Biochemist: The site has a tryptophan on one of its strands, a broad ring for a binder to lean against. What protein is this?

Structural biologist: A ricin B lectin domain-containing protein from a Flavobacteriales bacterium, possibly just one domain of it. Nothing here is measured in a lab: the structures and the effect of every mutation are computed predictions.

Biochemist: The target sequence is MYRKALFGLILLAGFGTSAAIAQCKSLAKTSCVPSLGDYLPNGRLYQSVVEKGTSGELHMVLNGGQHYRIITCADEKLGATEWVLKDANGKVLFDNREHNMAQVWDIEVSTTQEFVMELEVGEKRGVGRGCSCVLVGYKRSPLDQLSE

The starting design, a 66-residue minibinder, is QPPPPHELPRPLTDADRAEFRRLYREKVAPRAGRDPDIVLYPNGNELPSDLTEEERAEFRALIRSR

Here is the predicted structure of the unmutated complex.
């Protein structure tokens, strides 16, 4: 009996999740995509509905010989996203707090390797709930012009 | 307290970014003990925070002369 009631709840949560994803796609289109410039979006979009002050971690592999644009955007009520990019050994490569909370930064890698992006969406003591998005664009490079 | 000055006289072109890559890989990465295969490009009017003032001045002079 308890399990059957939870089954019904799960279905309702599924619909809520679908609506939240649709809301976040709209934010990405209006607030992240304009920052792409001449970079291509190539399906690297990370999005979630979060509460203000939520922390998160993204693991990403960036392919050698490509230029990447890392874009953060969030619903205005969440405030600016604080983010740090680290290499696979945990060495800090970029901290946007040192750059006036920059929501966009560009990186090139010569060899394919893993990175970790750590985020905090707005102030920890803040109140609010909304979409947080990370969009990674890429630009053609020697790898795309291959003579390998 | 005054706002940070704009470090760059203009938005960067692709050629400016190629010059920055060269400076970063040849000077900044070896000095800072960073992987030269990972280049953090300038964003808008701001250079990465791990450049020395000499390195910042060198890059500003390169793009100002164009």
């Amino acid at each position: 009996m308890y399990r059957k009631a939870l089954f019904g709840l799960i279905l309702l949560a599924g619909f809520g999740t679908s609506a939240a994803i649709a809301q976040c796609k709209s934010l990405a289109k209006t607030s992240c995509v304009p920052s792409l410039g001449d970079y291509l979006p190539n399906g690297r979009l990370y999005q979630s509905v979060v509460e203000k002050g939520t922390s998160g971690e993204l693991h990403m592999v960036l392919n050698g010989g490509q230029h990447y644009r890392i874009i953060t955007c969030a619903d205005e009520k969440l405030g600016a996203t604080e983010w740090v990019l680290k290499d696979a050994n945990g060495k800090v490569l970029f901290d946007n707090r040192e750059h006036n909370m920059a929501q966009v930064w560009d990186i090139e890698v010569s060899t394919t390797q893993e990175f970790v992006m750590e985020l905090e969406v707005g102030e920890k003591r803040g109140v609010g709930r909304g979409c947080s998005c990370v969009l990674v664009g890429y630009k053609r490079s020697p790898l795309d012009q291959l003579s390998e | 307290q005054p706002p940070p000055p704009h470090e760059l006289p203009r938005p960067l072109t692709d050629a400016d970014r190629a010059e920055f890559r060269r400076l970063y890989r040849e000077k900044v990465a070896p000095r800072a003990g960073r992987d030269p295969d990972i280049v953090l490009y300038p964003n808008g009017n701001e250079l990465p925070s791990d450049l020395t003032e000499e390195e910042r001045a060198e890059f500003r002079a390169l793009i100002r002369s164009r």

How do they meet?

Structural biologist: A binder loop runs along the target strand carrying that tryptophan, W105, and makes backbone hydrogen bonds to the target's D106, E108 and S110. The binder's I38 and L40 cover a hydrophobic patch around the target's L93 and I107, while its first helix supplies salt bridges.

Biochemist: Does the binder mutation R21->Y give a design that binds less well than the start?

Structural biologist: Yes, less well, by prediction. R21, in the first helix, forms a salt bridge with the target's E108. Tyrosine has no positive charge to offer, which may be why the variant cannot be placed reliably. The start remains the current lead.

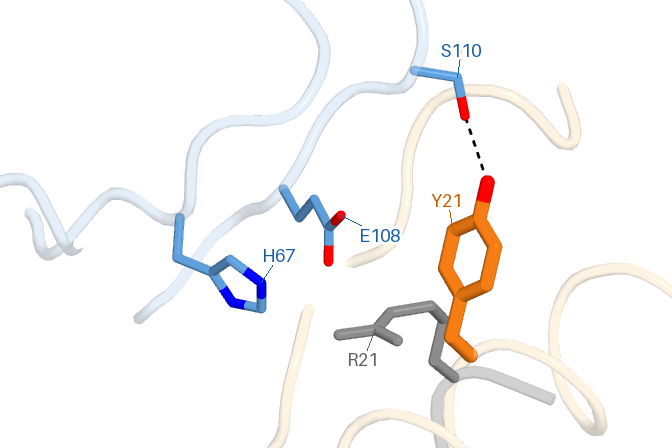
R21->Y near the target's H67, E108 and S110, with the old side chain gray, the new one orange and target residues blue. Only one of the repeated predictions is pictured each time, with dashes for its possible hydrogen bonds; only those that persist from model to model count as bonds in the text.

Biochemist: Up, down or flat: binding after D37->S?

Structural biologist: Up, as modelled, so this becomes the current lead. Serine keeps this loop position's backbone hydrogen bond with the target's S110 and adds hydrogen bonds to T111 and Q113. A small hydroxyl seems to suit that polar corner. Elsewhere, the backbone of the binder's A32 gains a hydrogen bond to the target's K91, and the binder's D14 loses a salt bridge.

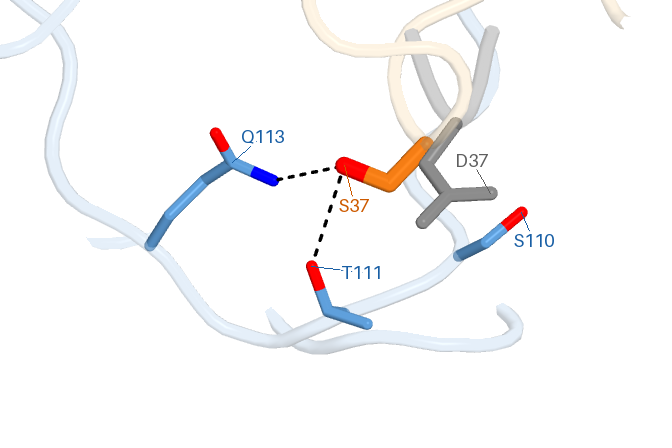
D37->S beside the target's S110, T111 and Q113.

Biochemist: What is the effect of A32->W?

Structural biologist: Negative, and strongly so in the prediction. A32 ends the first helix and meets the target's K91 through its backbone. With tryptophan, no dependable complex emerges. The bulky ring might disturb the turn into the loop, but the contacts do not settle it.

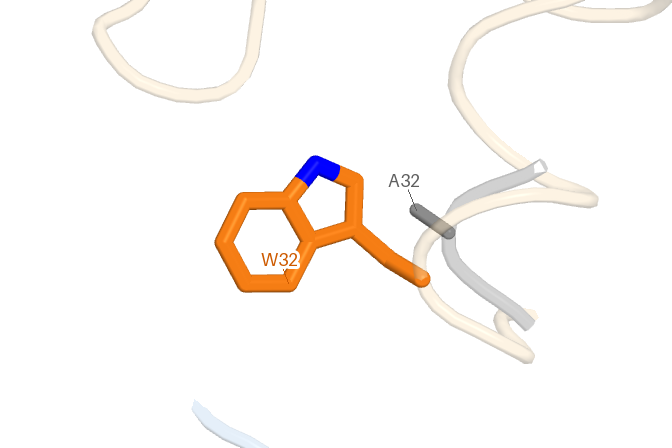
A32->W, with no target residue close enough to be drawn.

Biochemist: Does L40->I disrupt association with the target?

Structural biologist: No, it is predicted to promote association, and the current lead takes it on. In the loop, leucine rests against the target's F94 and I107; isoleucine rests against L93 and I107. Its beta-branched shape may fit that patch better and favor an extended backbone.

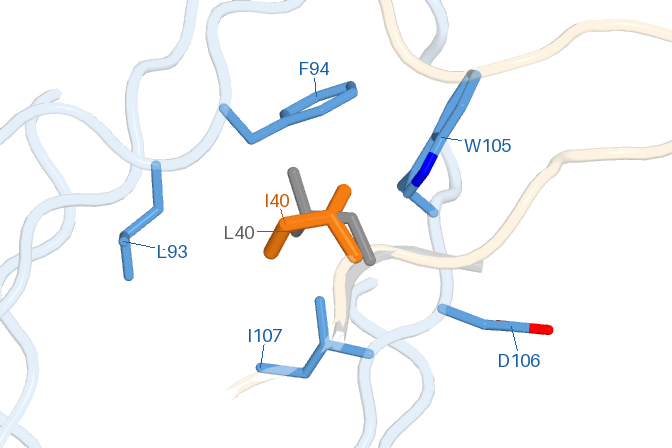
L40->I among the target's L93, F94, W105, D106 and I107.

Biochemist: Does the N43->H variant bind less well than the current lead?

Structural biologist: Yes, far less well in the model. This loop asparagine lies against the target's W105, and histidine touches both V104 and W105. The binder's nearby Y41 trades contact with the target's I107 for D106. Such small changes do not account for the size of the drop.

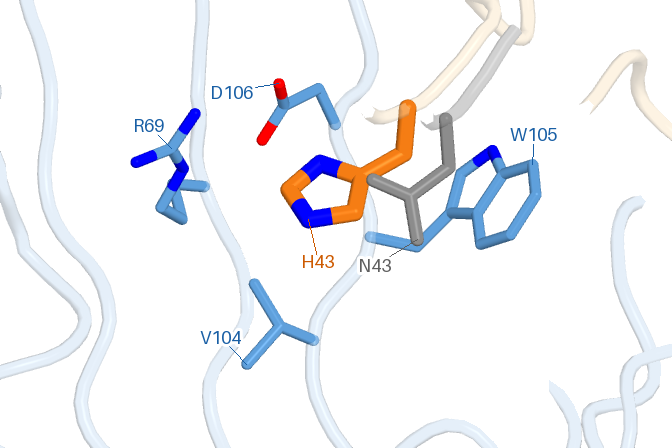
N43->H near the target's R69, V104, W105 and D106.

Biochemist: Which way does binding go after D35->T?

Structural biologist: Sharply down, the prediction says. D35, in the loop, only grazes the target's Q113, yet the threonine variant has no trustworthy placement. Aspartate often stabilizes turns, so its role may be to shape the loop.

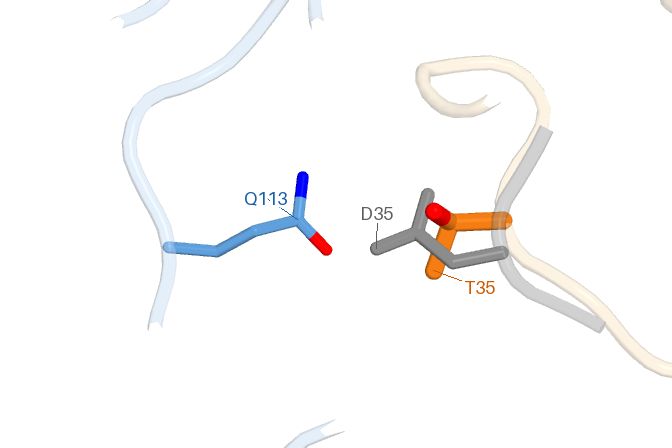
D35->T beside the target's Q113.

Biochemist: And the effect of G33->Y, in brief?

Structural biologist: Predicted to be very negative. G33 begins the loop and just brushes the target's K91. With tyrosine, the binding arrangement becomes uncertain. Glycine permits backbone angles that other residues resist, and the exit from the helix may need them.

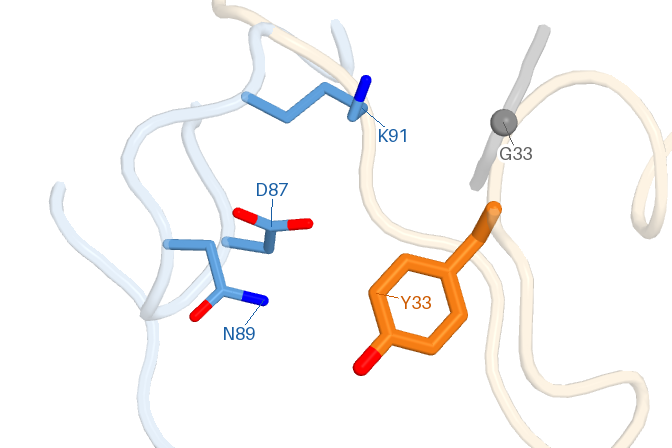
G33->Y laid onto the earlier design's pose, near the target's D87, N89 and K91.

Biochemist: Does N43->L disrupt the association?

Structural biologist: Yes, the computed association is badly disrupted. Leucine would seem a natural partner for the target's W105, which the asparagine touches, but the variant finds no convincing position. The contacts offer no explanation, and the current lead keeps N43.

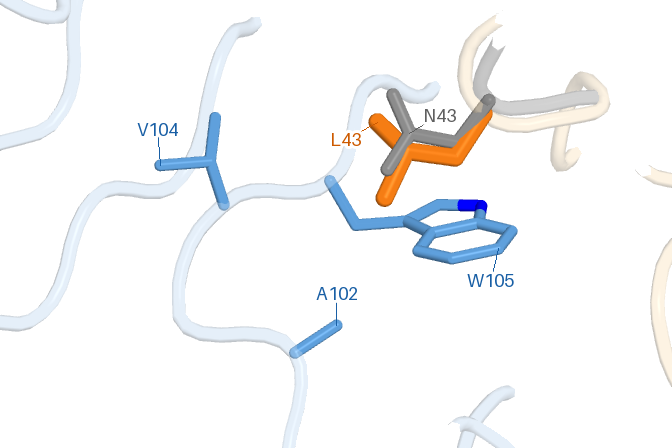
N43->L laid onto the earlier design's pose, near the target's A102, V104 and W105.

Biochemist: Does R34->Q + S37->A bind less well than the current lead?

Structural biologist: Yes, it is expected to bind much less well. In the loop, R34 lies along the target's K91 and L93 and hydrogen-bonds to the V92 backbone, while S37 hydrogen-bonds to the target's Q113. Glutamine has less reach, alanine has no hydroxyl, and the variant does not dock reliably. Either change could be responsible.

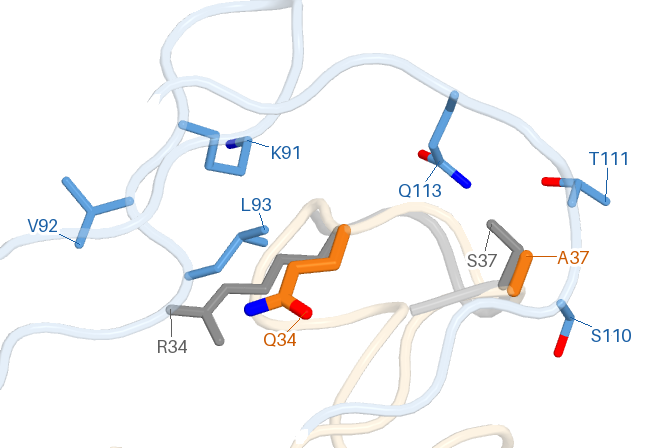
R34->Q + S37->A laid onto the earlier design's pose, near the target's K91, V92, L93, S110, T111 and Q113.

Biochemist: Is binding up, down or flat after Y41->P?

Structural biologist: Far up, by prediction, making a new current lead. The loop tyrosine touches the target's H67, I107 and E108 and hydrogen-bonds to W105, D106 and E108. Of those bonds, proline keeps only the backbone one to W105, and it sits against D106 and E108. Meanwhile the binder's I38 gains contact with the target's I107, and V39 with E108. Proline may hold the loop in a shape that fits, outweighing the lost bonds.

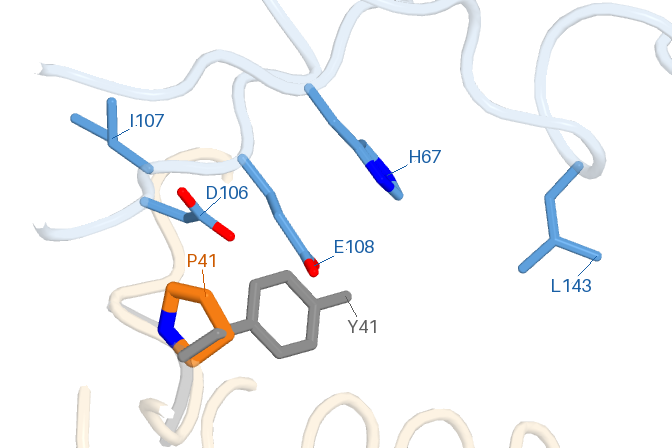
Y41->P near the target's H67, D106, I107 and E108.

Biochemist: What is the effect of E46->V + L47->T?

Structural biologist: Negative, with a large predicted loss. Further along the loop, E46 hydrogen-bonds to the target's H99 and leans on H99 and W105, which L47 only skims. Neither replacement holds a steady contact, and the binder shifts position. Losing the glutamate's bond is a plausible cause, but the two mutations cannot be separated here.

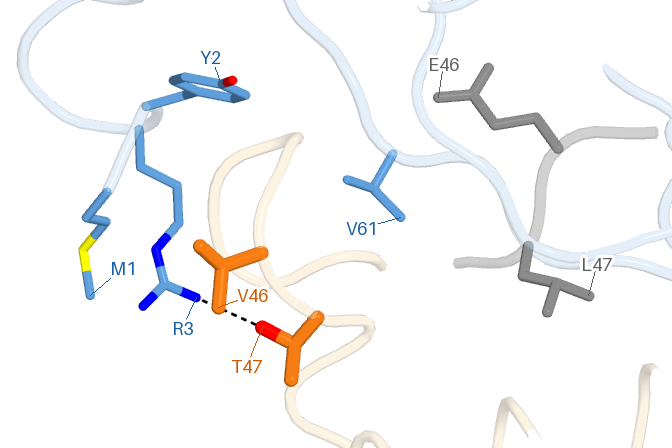
E46->V + L47->T, with the old binder laid onto the new pose, near the target's M1, Y2, R3 and V61.

Biochemist: With P41 in place, does N43->H disrupt association?

Structural biologist: No, modelled association is about the same, and the current lead stays. Histidine keeps contact with the target's W105 but gives up asparagine's hydrogen bond to the V104 backbone. The same mutation was very costly alongside Y41, so proline seems to make this position more tolerant.

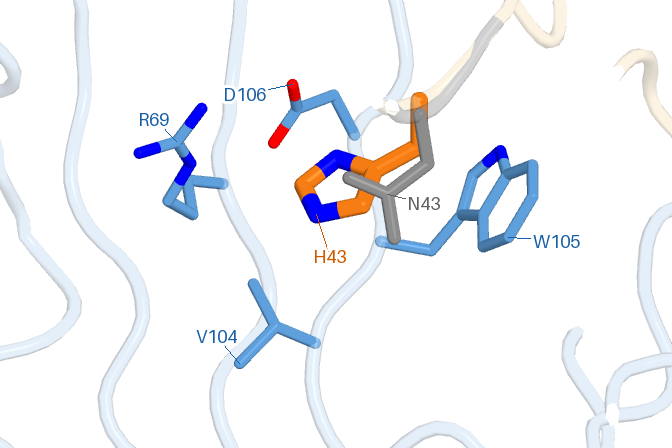
N43->H in the P41 design, near the target's R69, V104, W105 and D106.

Biochemist: Does S37->D + N43->L bind less well than the current lead?

Structural biologist: No, it is predicted to bind better, and both mutations carry forward. The restored aspartate keeps the backbone bond with the target's S110 and hydrogen-bonds to T111, while the binder's D35 takes over bonding to Q113. Leucine swaps the hydrogen bond to the target's V104 for nonpolar contact with V104 and W105. Neither gets sole credit. Earlier designs favored S37 and N43, so the surrounding loop apparently matters.

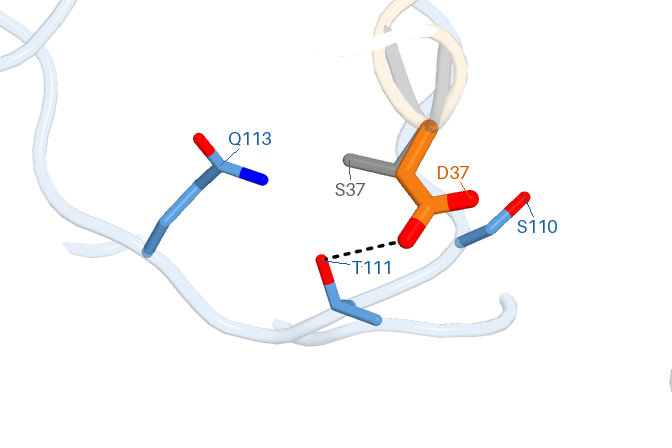
The S37->D mutation beside the target's S110, T111 and Q113.

Biochemist: Where does binding go after V39->E?

Structural biologist: Steeply down in the calculation, with no well-defined complex. V39 pairs its backbone with the target's E108. Glutamate brings a like charge near that residue and favors an extended backbone less than valine does; either could upset the pairing.

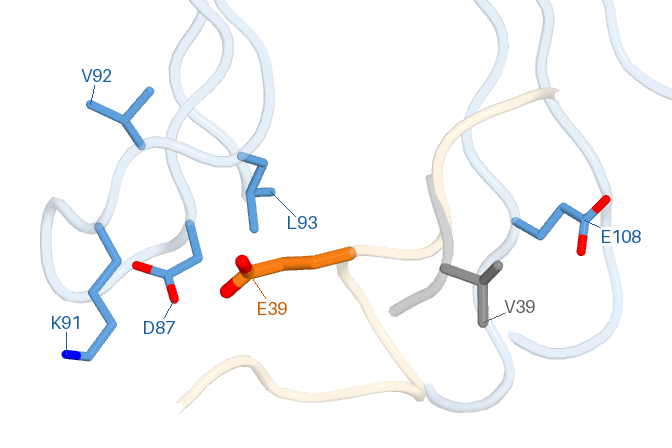
V39->E laid onto the earlier design's pose, near the target's D87, K91, V92, L93 and E108.

Biochemist: What is the effect of R34->E, briefly?

Structural biologist: Strongly negative, as computed. Arginine donates a hydrogen bond to the backbone of the target's V92 and lies against L93. Glutamate is shorter and cannot donate that bond, which may explain why the binder loses its clear placement.

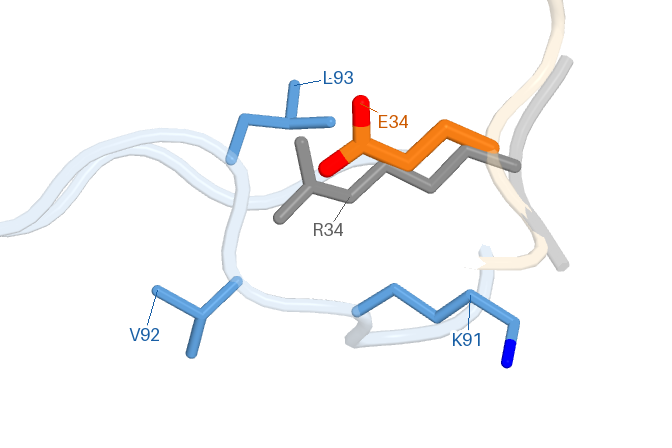
R34->E laid onto the earlier design's pose, near the target's K91, V92 and L93.

Biochemist: Does D37->E disrupt association?

Structural biologist: Yes, severely, according to the prediction. Glutamate keeps the backbone bond and still touches the target's S110 and T111, but its side-chain hydrogen bond moves from T111 to S110. That is a modest change for so large a loss. Perhaps this corner suits only short polar residues, such as aspartate and serine.

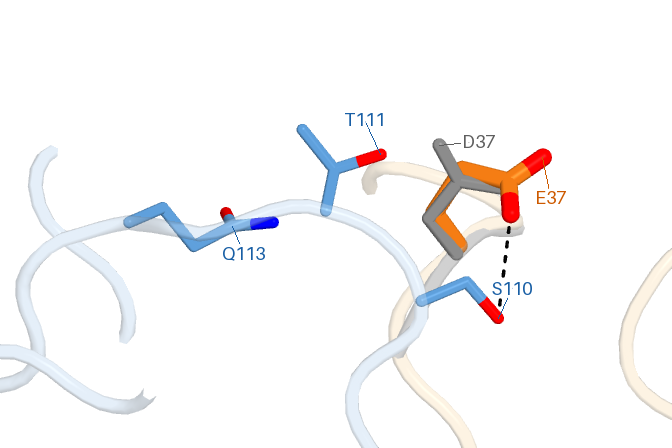
D37->E beside the target's S110, T111 and Q113.

Biochemist: Does the L47->N variant bind less well than the current lead?

Structural biologist: Yes, predicted binding is far weaker, and the variant's position is unresolved. L47 has only glancing contact with the target's H99 and W105, so the interface says little about why. Leucine may support the binder's own fold, which would also fit the earlier design containing L47->T.

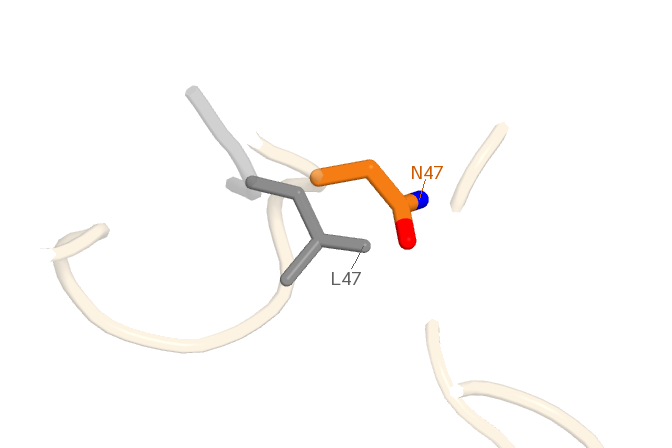
L47->N laid onto the earlier design's pose, with no target residue close enough to be drawn.

Biochemist: Up, down or flat after E46->L?

Structural biologist: Down, in the model. Leucine still touches the target's W105 but loses both the hydrogen bond and the contact with H99. The binder's P41 picks up contact with the target's I107, apparently without compensating. This position seems to need a polar tip.

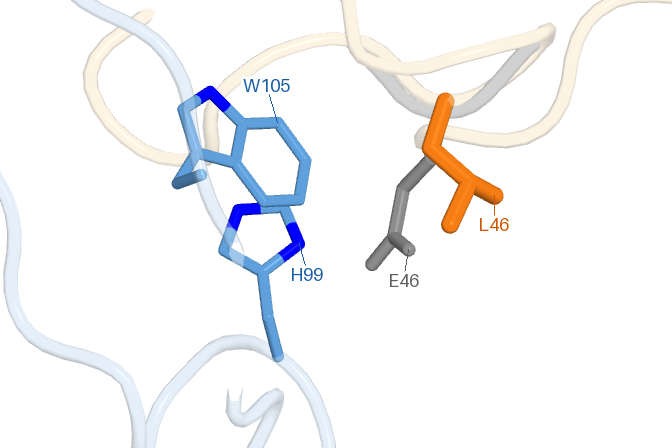
E46->L beside the target's H99 and W105.

Biochemist: And R34->Y?

Structural biologist: Negative, by a wide predicted margin. Tyrosine could in principle cover the target's L93, but no credible complex forms. Its rigid ring probably cannot follow arginine's path to the V92 backbone. Every design replacing R34 has fared much worse.

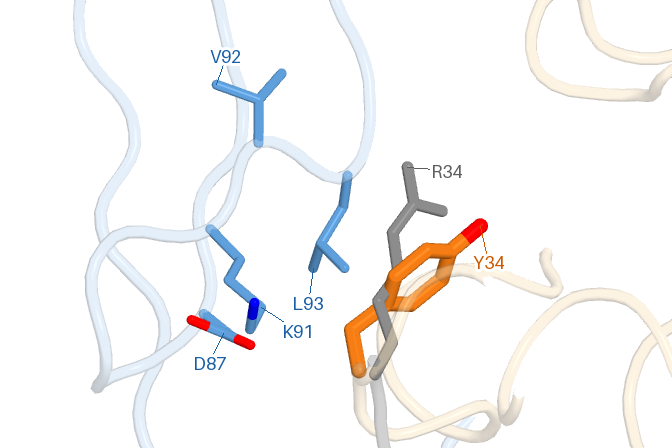
R34->Y laid onto the earlier design's pose, near the target's D87, K91, V92 and L93.

Biochemist: Which design is best overall?

Structural biologist: The one carrying L40->I + Y41->P + N43->L, with position 37 back at aspartate. Its modelled interface is confident, and it is predicted to bind far better than the start. Its sequence is QPPPPHELPRPLTDADRAEFRRLYREKVAPRAGRDPDIVIPPLGNELPSDLTEEERAEFRALIRSR

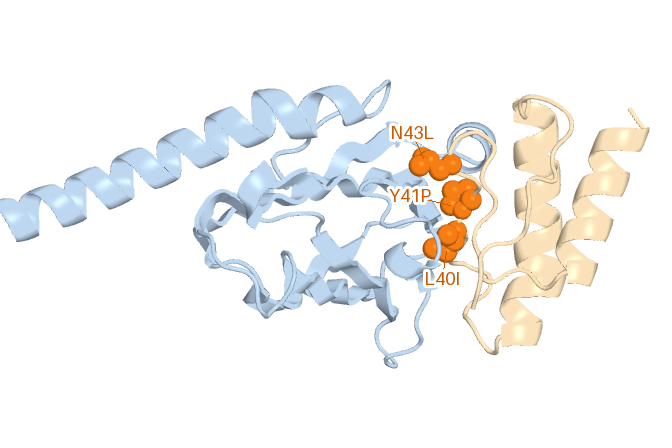
The final complex, with the target pale blue, the binder pale orange and side chains that differ from the start as orange spheres.

Biochemist: So what does this target want from a binder?

Structural biologist: The predictions favor a loop running along the target's strand, with binder positions 37, 39 and 41 making backbone hydrogen bonds to S110, E108 and W105. They favor a short polar residue at 37, valine at 39 and proline at 41, which gives the largest single gain. The binder's I38 and I40 cover the target's L93 and I107. Leucine at 43 suits V104 and W105, though it appears in a better design only alongside P41 and D37.

Around that core, the predictions favor arginine at binder position 21 for the target's E108, arginine at 34 for the V92 backbone, and glutamate at 46 for H99. They disfavor large aromatics at 32 to 34, glutamate at 34, 37 or 39, and hydrophobic replacements at 46. They also favor keeping the binder's G33, D35 and L47, which make little contact but may hold the loop in shape.